Scientist: The target is a DUF7018 domain-containing protein from Bacillus: MNAKKLVIFVLPIMLLGGCGTDSTDKVEKKLGSKIESKEEKTVNSTRKLKVEEYAPALIEPMTDATKIFTDIENLLKTDKPYEEFKADHQVMVTSLNKDFKKIKEINPPNEFVEEQKQMVKVMETYEEACRLQTEAFSEKNKEKMELSKQKMYEAGKLSKEITTRIGDRLGEMERQGKG

The starting nanobody, numbered sequentially along its chain, is: DVQLVESGGGLVQAGGSLRVSCAASGRTSSINTMGWFRQAPGKEREFVAAIQTLTDITYYADSVKGRFTISRDSAKNTVYLQMNSLKPEDTAVYYCAADRNFVIIAILQAEDPSYWGQGTQVTVSS

Folding the sequences together gives this model.
Amino acid sequence: MNAKKLVIFVLPIMLLGGCGTDSTDKVEKKLGSKIESKEEKTVNSTRKLKVEEYAPALIEPMTDATKIFTDIENLLKTDKPYEEFKADHQVMVTSLNKDFKKIKEINPPNEFVEEQKQMVKVMETYEEACRLQTEAFSEKNKEKMELSKQKMYEAGKLSKEITTRIGDRLGEMERQGKG
Amino acid sequence: DVQLVESGGGLVQAGGSLRVSCAASGRTSSINTMGWFRQAPGKEREFVAAIQTLTDITYYADSVKGRFTISRDSAKNTVYLQMNSLKPEDTAVYYCAADRNFVIIAILQAEDPSYWGQGTQVTVSS
């Protein structure tokens, strides 16, 4: 029994884990400018989706994010220091964040408001996990890496539960309406 | 219940092509993704390709990208895997899988696809 695809989000990055530096939970100083990024193109409200449009709206960005997560996992399996793949990693995380944003901005039909609220929380957890991963590499911080892995796992598990529920509800609606 | 029946396997020379099919029957309204896995002797079952049944969005394992194409006949609840430029390393039993989840990532979790076919043998000779 060896289906290991979900492991992509859970697999411990033991190659990064060497003997750890003691880490304290401390707030890093915020440097100088707080530039508030205003995404003017995201100010465009998306129209409220019809019931049949909700799952299709999730599929493309989630599939794209899956491809990027797989690419990151493959990159992390190499025995290279972070400095050699930092730029590629940053591009991948930026692309992931665009996918997460697309999902968070969906205006759901009434039937799926609760699932959308949960999906937004999942995307925020993924965003946090990506930030923690980047910081962990930059700081050589094992505790942030482990926290990132935990958040990746939790987000993936919840995402699977939500999308399974959406699929089940759509199937039930189809059986009731079309037989 | 859903039944998946594969067909089209066989023996082919390296460099050749083969198309396998998977027909779904029964309660097909519960299928939102379909895909293919394969298992070579002595190896773990591995993901090959998947298709989302609402949008036809596809996803491929790196080892088959550019050589294999998954497609679907929406009217017949059937998926196809066109395998070109076959290599001896592609020799395996190919299993059709289907899942209730509409997101392809769930079918990548081979432990838990909702439905499996019985498999069809593909043998690529050198």

Colleague: All structures and binding outcomes here are computational predictions, and none has been measured.

Scientist: Assume the binder gets Arg100→Ser, Ala110→Tyr and Asp112→Leu, all in CDR3. Arg100 forms a salt bridge with target Asp168, while the other two have no steady contact. Is binding predicted to drop?

Colleague: Yes, it is, and no reliable pose emerges. Serine cannot replace that salt bridge, which may explain the loss, though the other substitutions could contribute. The start remains the working design.

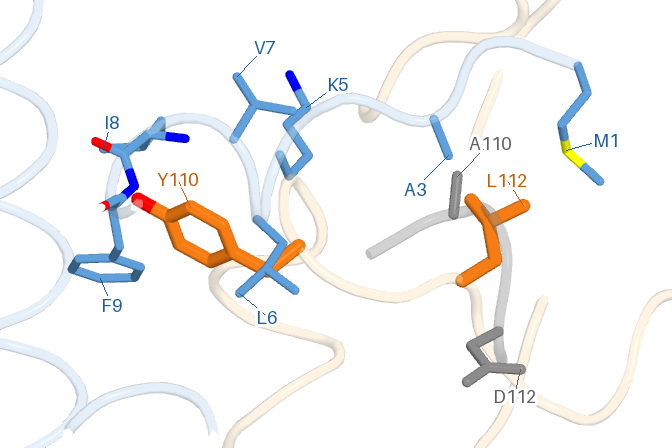
Ala110→Tyr and Asp112→Leu, overlaid on the earlier pose near target Lys5, Leu6 and Val7, with old side chains gray, new ones orange and target residues blue. Each close-up shows one of several predicted models, with close polar atoms joined by dashes; the text follows the consensus of the predictions, so the two can differ.

Scientist: Take Val103→Glu and Gln109→Asn in CDR3. Val103 packs against target Met62 and Thr163; Gln109 has no consistent partner. Is predicted binding diminished?

Colleague: No, it is about the same, and the working design stays. In a shifted pose, Glu103 keeps both contacts and hydrogen-bonds to Thr163, while Asn109 grazes target Ile13 and Leu16. The bond may offset the cost of putting a charge beside methionine.

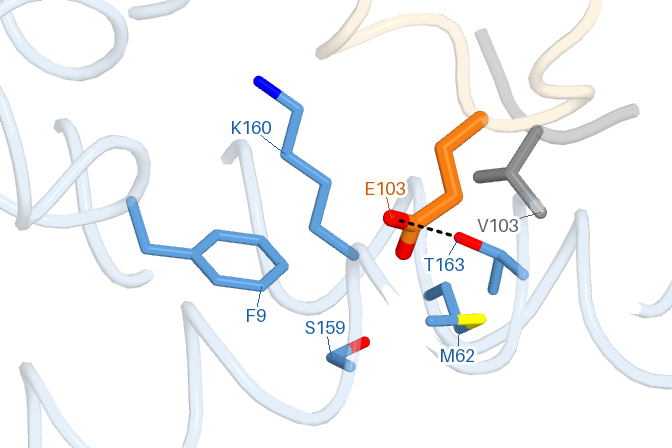
Val103→Glu with target Met62 and Thr163.

Scientist: Now pair Val103→Glu with Leu54→Asp in CDR2, where the leucine only brushes target Ala55. Where does this mutant stand against the working design?

Colleague: Far behind in predicted binding, with no trustworthy pose. Glu103 is tolerated in the previous mutant, so suspicion falls on Asp54, or on the two acids together. A carboxylate may be poorly accommodated beside a nonpolar patch.

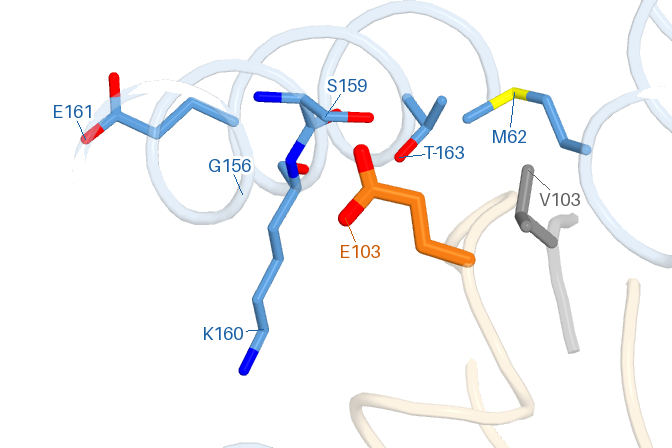
Val103→Glu overlaid on the earlier pose, near target Met62, Lys160 and Thr163.

Scientist: Next are Gln52→Met, Phe102→Glu and Glu111→Lys. Gln52 in CDR2 rests on target Ile59. In CDR3, Phe102 nestles among target Ala55, Leu58, Ile59, Thr163 and Ile166, and Glu111 skims target Lys4. Claim: predicted binding is about equal. True or false?

Colleague: False; it is far worse, and the pose is uncertain. Burying a charge in that largely hydrophobic pocket is the likeliest problem, though Glu102 is not tested alone.

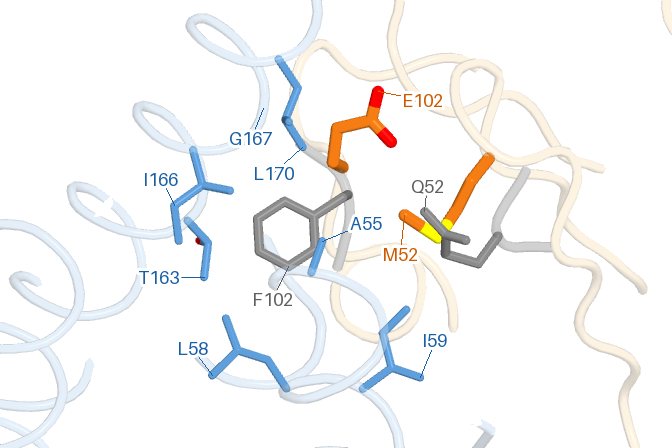
Phe102→Glu and Gln52→Met with target Ala55, Ile59 and Ile166.

Scientist: Assume Asn32→Ser, Tyr59→Phe and Phe102→Tyr. Asn32 in CDR1 lightly touches target Gly167, Tyr59 in CDR2 lies against target Lys67, and Phe102 occupies the pocket. Is binding predicted to drop?

Colleague: Yes, sharply, with no dependable pose. The substitutions look conservative, but tyrosine's hydroxyl needs room and a hydrogen-bond partner, which the pocket may not offer. The other two could also matter.

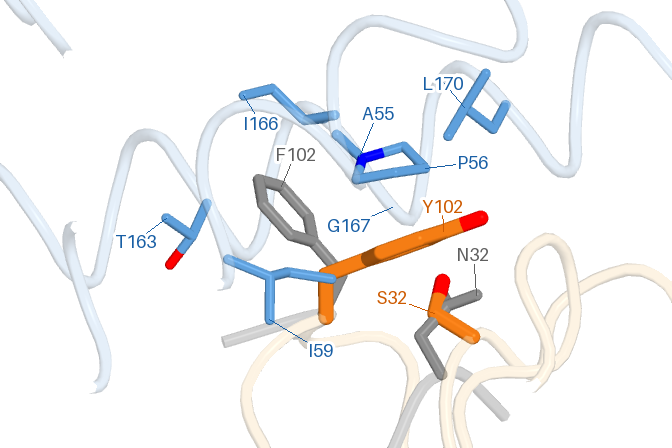
Phe102→Tyr and Asn32→Ser with target Ile59, Ile166 and Gly167.

Scientist: Try Tyr59→Asn and Phe102→Ser, replacing the rings against target Lys67 and in the pocket. Is predicted binding diminished?

Colleague: Yes, greatly, and the binder cannot be placed with confidence. Two small polar side chains probably leave too little nonpolar surface to bury.

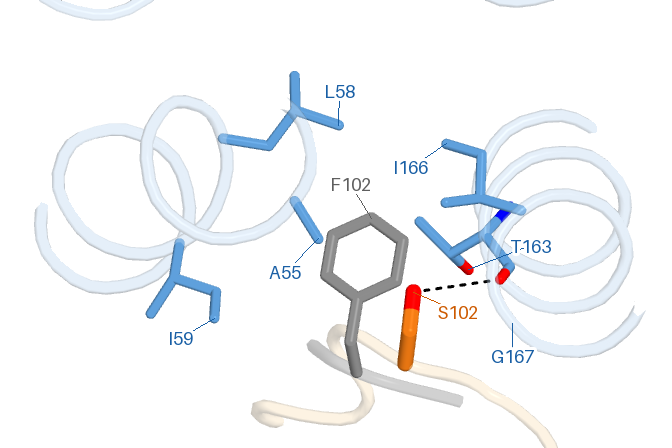
Phe102→Ser with target Ala55, Leu58, Ile59 and Ile166.

Scientist: Consider Leu54→Tyr, at the light contact with target Ala55, and Phe102→Arg in the pocket. Where does that mutant stand?

Colleague: Far behind the working design in the predictions, again without a reliable pose. A positive charge seems no more welcome at binder position 102 than a negative one, although Tyr54 may share responsibility.

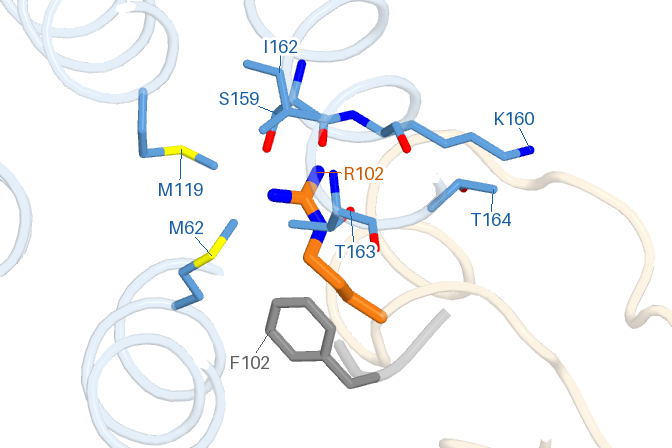
Phe102→Arg overlaid on the earlier pose, near target Met62, Ile162 and Thr163.

Scientist: Take Phe102→Ile, Ile105→Thr and Leu108→Arg in CDR3. Phe102 sits in the pocket, Ile105 packs against target Thr66, and Leu108 grazes that threonine. Claim: predicted binding is about equal. True or false?

Colleague: False; it is far better, and this becomes the working design. Ile102 keeps the pocket contacts except Leu58, Thr105 adds a hydrogen bond to Thr66, and Arg108 brushes target Thr66 and Thr70. The pose shifts, and binder Ser29 gains a hydrogen bond to target Arg175. A compact hydrophobe may seat the loop better, but the credit belongs to the three together.

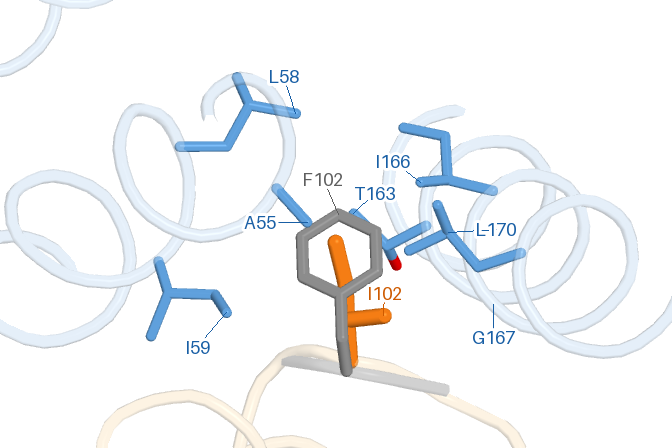
Phe102→Ile with target Ala55, Ile59, Thr163 and Ile166.

Scientist: Assume Thr55→Val and Val103→Glu on that background. Thr55 in CDR2 touches target Pro56, and Val103 still meets target Met62 and Thr163. Is binding predicted to drop?

Colleague: Yes, it is. Both keep their packing, and Glu103 hydrogen-bonds to target Thr63, but the binder moves and its Ser29 leaves target Gly171. The contacts don't clearly explain the loss.

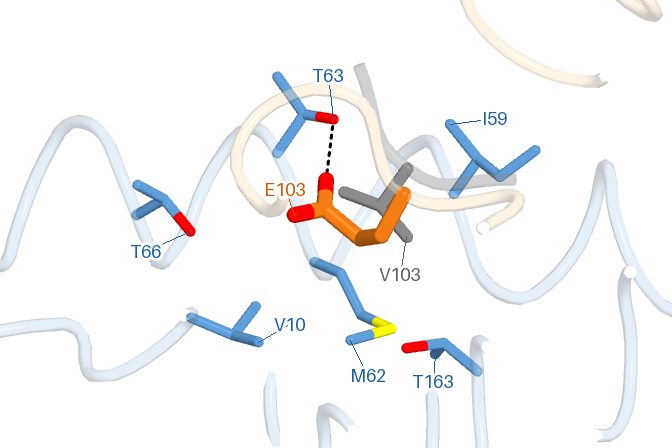
Val103→Glu with target Met62, Thr63 and Thr163.

Scientist: What about Ile102→Leu and Asp112→Val? Ile102 holds the pocket, and Asp112 now forms a salt bridge with target Lys160. Is predicted binding diminished?

Colleague: Yes, it is weaker. Leu102 keeps the pocket contacts and adds target Gly167, while Val112 makes only a backbone hydrogen bond to Lys160. Binder Asp99 takes over the salt bridge, but binder Asp62 approaches target Asp71 and binder Val103 loses target Thr163. That repulsion and lost packing may outweigh the gains.

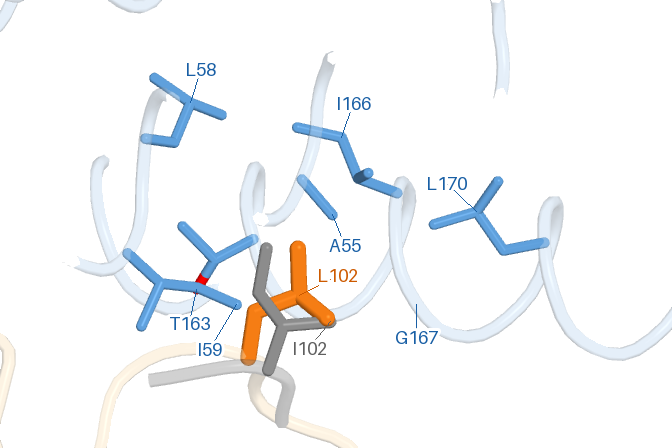
Ile102→Leu with target Ile59, Ile166 and Gly167.

Scientist: Next come Asn101→Arg, Ile107→Leu and Gln109→Asn in CDR3. Asn101 hydrogen-bonds to target Thr163, Thr164 and the backbone of Lys160; the others have no steady contact. Where does this mutant stand?

Colleague: Far behind in predicted binding. Arg101 lies against the same three residues but makes none of the hydrogen bonds. Leu107 finds no partner, and Asn109 just skims target Ile13 and Met14. The likely cause is losing a short amide that can both donate and accept hydrogen bonds along that helix.

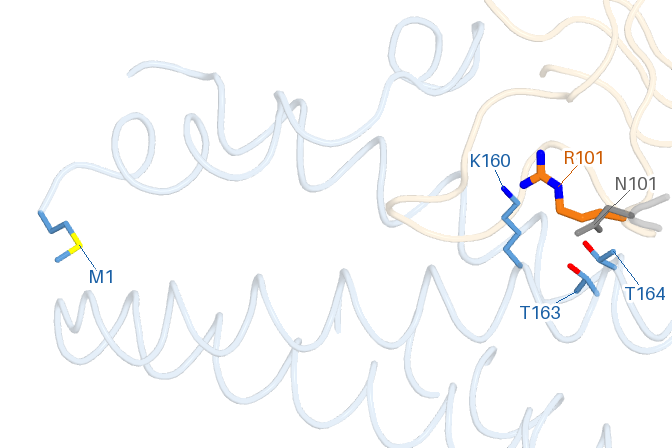
Asn101→Arg with target Lys160, Thr163 and Thr164.

Scientist: Take Asn32→Gln and Gln109→Asn. Asn32 now hydrogen-bonds to the backbone of target Gly167, and Gln109 remains unengaged. Claim: predicted binding is about equal. True or false?

Colleague: False; it is better, and both are carried forward. Gln32 keeps the bond and also packs against Gly167, while Asn109 has no steady contact. Glycine leaves the helix backbone accessible, and the longer amide plausibly covers it better, though the pose also shifts.

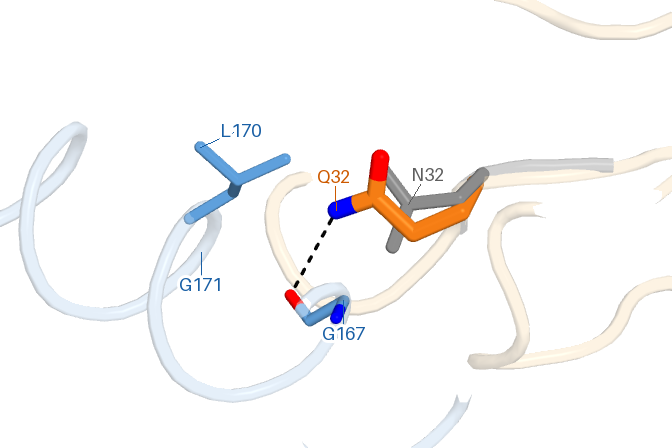
Asn32→Gln with target Gly167, Leu170 and Gly171.

Scientist: Assume Ser29→Ala and Gln32→Asn in CDR1. Ser29 touches target Glu174 and hydrogen-bonds to target Arg175; Gln32 has its hold on target Gly167. Is binding predicted to drop?

Colleague: Yes, it falls. Ala29 still touches Glu174 but has no hydroxyl for Arg175, and Asn32 hardly reaches Gly167. Binder Thr55 also loses target Ile59. The result suggests these CDR1 hydrogen bonds matter, without separating their contributions.

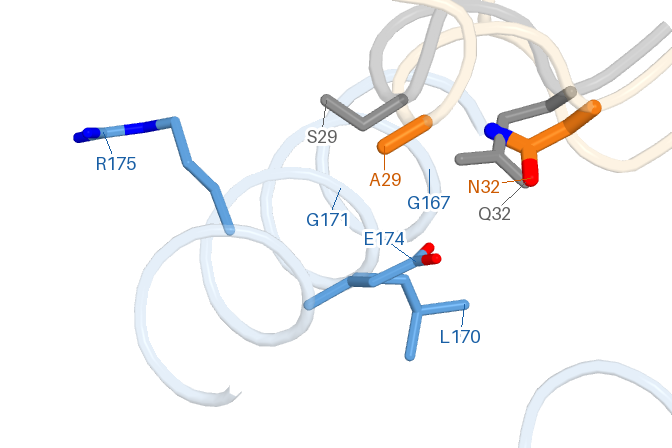
Ser29→Ala and Gln32→Asn with target Gly167, Glu174 and Arg175.

Scientist: Try Ile57→Gly, Arg100→Gly and Arg108→Pro. Ile57 in CDR2 rests on target Glu60. Arg100 packs against target Thr164 and pairs with Asp168, and Arg108 now hydrogen-bonds to target Thr70. Is predicted binding diminished?

Colleague: Yes, greatly. Gly57 loses contact, Gly100 only skims the helix, and Pro108 grazes target Leu15. Binder Asn101 and Asp112 also lose their bonds to target Lys160. Removing side chains while altering loop flexibility probably unsettles the surrounding interface.

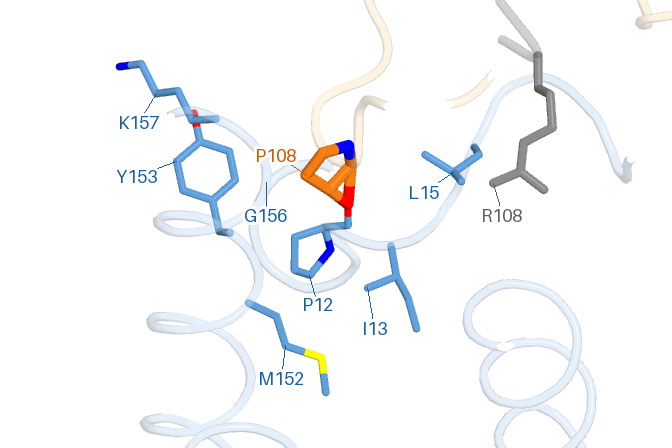
Arg108→Pro, with the old binder overlaid on the new pose, near target Pro12, Ile13 and Leu15.

Scientist: Consider Tyr59→Trp and Val103→Met. Tyr59 lies against target Lys67, and Val103 against target Met62 and Thr163. Where does this mutant stand?

Colleague: Ahead in predicted binding, so it becomes the working design. Trp59 spans target Thr63, Thr66 and Lys67, and Met103 adds target Ile59 to the valine's contacts. Binder Thr105 loses its hydrogen bond to Thr66, but broader packing by the two larger side chains apparently more than compensates.

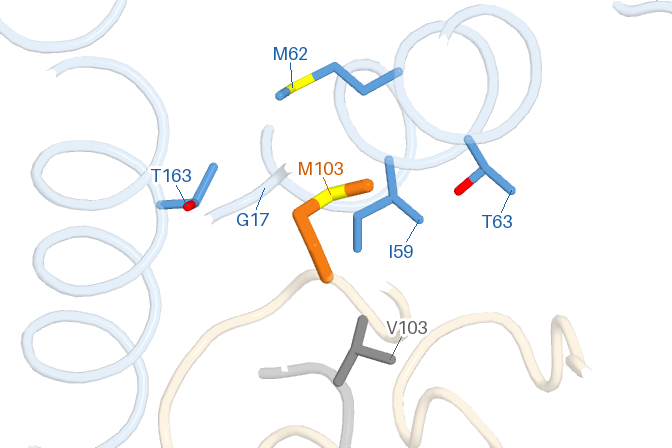
Val103→Met with target Ile59, Met62 and Thr163.

Scientist: Take Arg27→Asp and Gln52→Ile. Arg27 in CDR1 sits against target Arg175, like charges together, and Gln52 touches target Ile59. Claim: predicted binding is about equal. True or false?

Colleague: False; it is worse. Asp27 forms a salt bridge with Arg175, and Ile52 keeps the Ile59 contact, but the pose shifts and binder Ser29 loses its bond to Arg175. The new pair may simply displace an existing interaction, or isoleucine may suit position 52 less well.

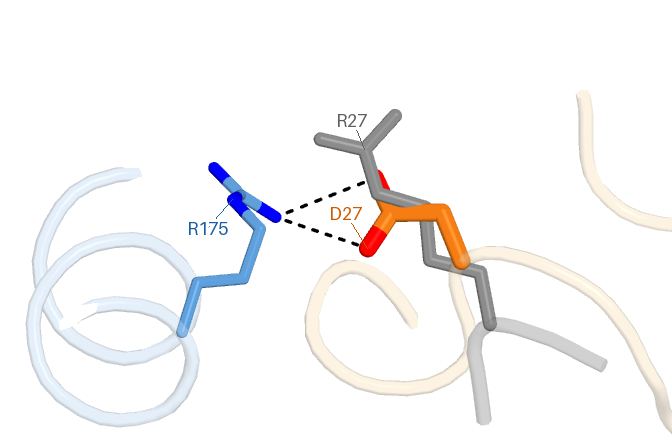
Arg27→Asp with target Arg175.

Scientist: Assume Ser30→Gly, Thr105→Ile and Arg108→Ala. Ser30 in CDR1 hydrogen-bonds to target Arg175, Thr105 touches target Thr66, and Arg108 now lies against target Leu16. Is binding predicted to drop?

Colleague: No, it is predicted to stay about level, and the working design stays. Gly30 brushes target Gly171, Ile105 packs against target Val10 and Thr66, and Ala108 has no steady contact. Binder Ser29 trades Arg175 for a hydrogen bond to the Gly171 backbone. These positions seem adaptable, though gains may mask losses.

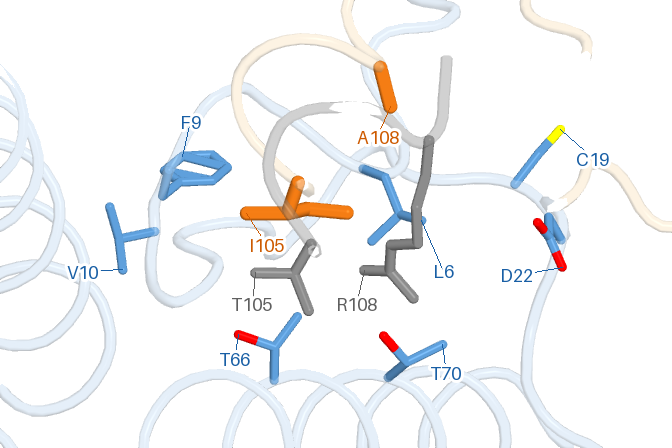
Thr105→Ile and Arg108→Ala with target Val10, Thr66 and Thr70.

Scientist: What about Leu54→Phe and Ile102→Val? Leu54 lightly touches target Ala55, Pro56, Ile59 and Leu170. Ile102 packs against target Ala55, Ile59, Thr163 and Ile166. Is predicted binding diminished?

Colleague: Yes, it is weaker. Phe54 packs against all four of the leucine's neighbors. Val102 gains a backbone hydrogen bond with Thr163 but loses Ala55, and binder Thr55 leaves target Ile59. Valine may underfill the pocket, or the new ring may push the binder out of position.

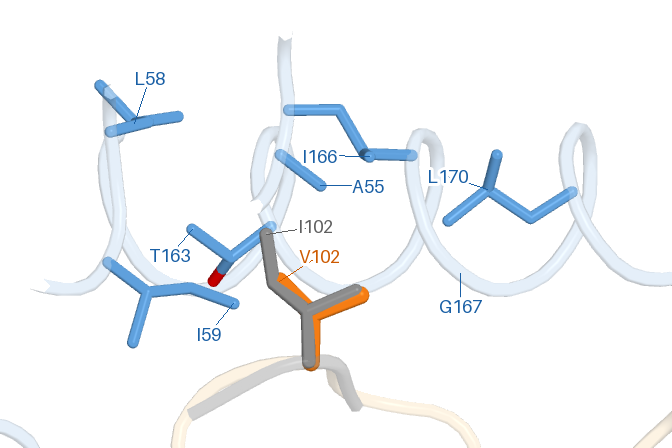
Ile102→Val with target Ala55, Ile59, Thr163 and Ile166.

Scientist: Which design comes out best overall?

Colleague: The one carrying Asn32→Gln, Tyr59→Trp, Phe102→Ile, Val103→Met, Ile105→Thr, Leu108→Arg and Gln109→Asn. It is predicted to bind far better than the start, with a confidently modelled interface: DVQLVESGGGLVQAGGSLRVSCAASGRTSSIQTMGWFRQAPGKEREFVAAIQTLTDITWYADSVKGRFTISRDSAKNTVYLQMNSLKPEDTAVYYCAADRNIMITAIRNAEDPSYWGQGTQVTVSS

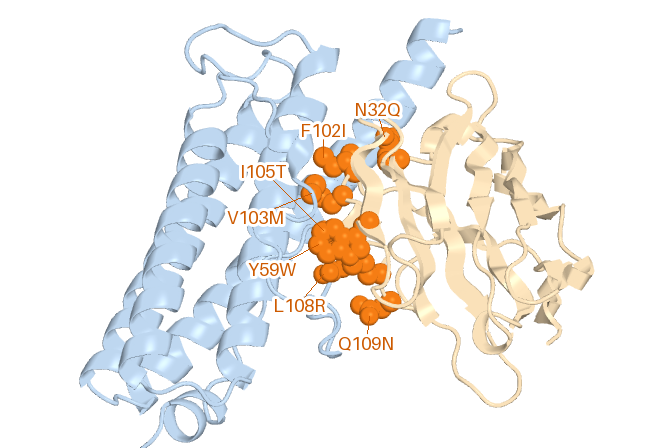
The whole final complex, with the target pale blue, the binder pale orange and side chains that differ from the start as orange spheres.

Scientist: So what does this target want from a binder?

Colleague: The predictions favor a hydrophobic CDR3 core with polar anchors around it, bearing in mind that no substitution is tested alone. Binder position 102 does best with isoleucine among target Ala55, Ile59, Thr163 and Ile166. Met103 and Trp59 extend the packing along the target helix from Ile59 to Lys67.

On the other helical stretch, they favor binder Asn101 hydrogen-bonding to target Lys160, Thr163 and Thr164, and binder Arg100 pairing with target Asp168. In CDR1, Gln32 reaches the backbone of target Gly167, and Ser29 offers a hydroxyl to the Gly171–Arg175 region. Binder positions 30, 105 and 108 appear more forgiving.

They disfavor charged or polar side chains at binder position 102, and even the leucine and valine mutants fall behind. Mutants that replace Arg100, Asn101 or Leu54 also lose ground. A new salt bridge or extra packing is no guarantee of better predicted binding when it comes at the expense of existing contacts.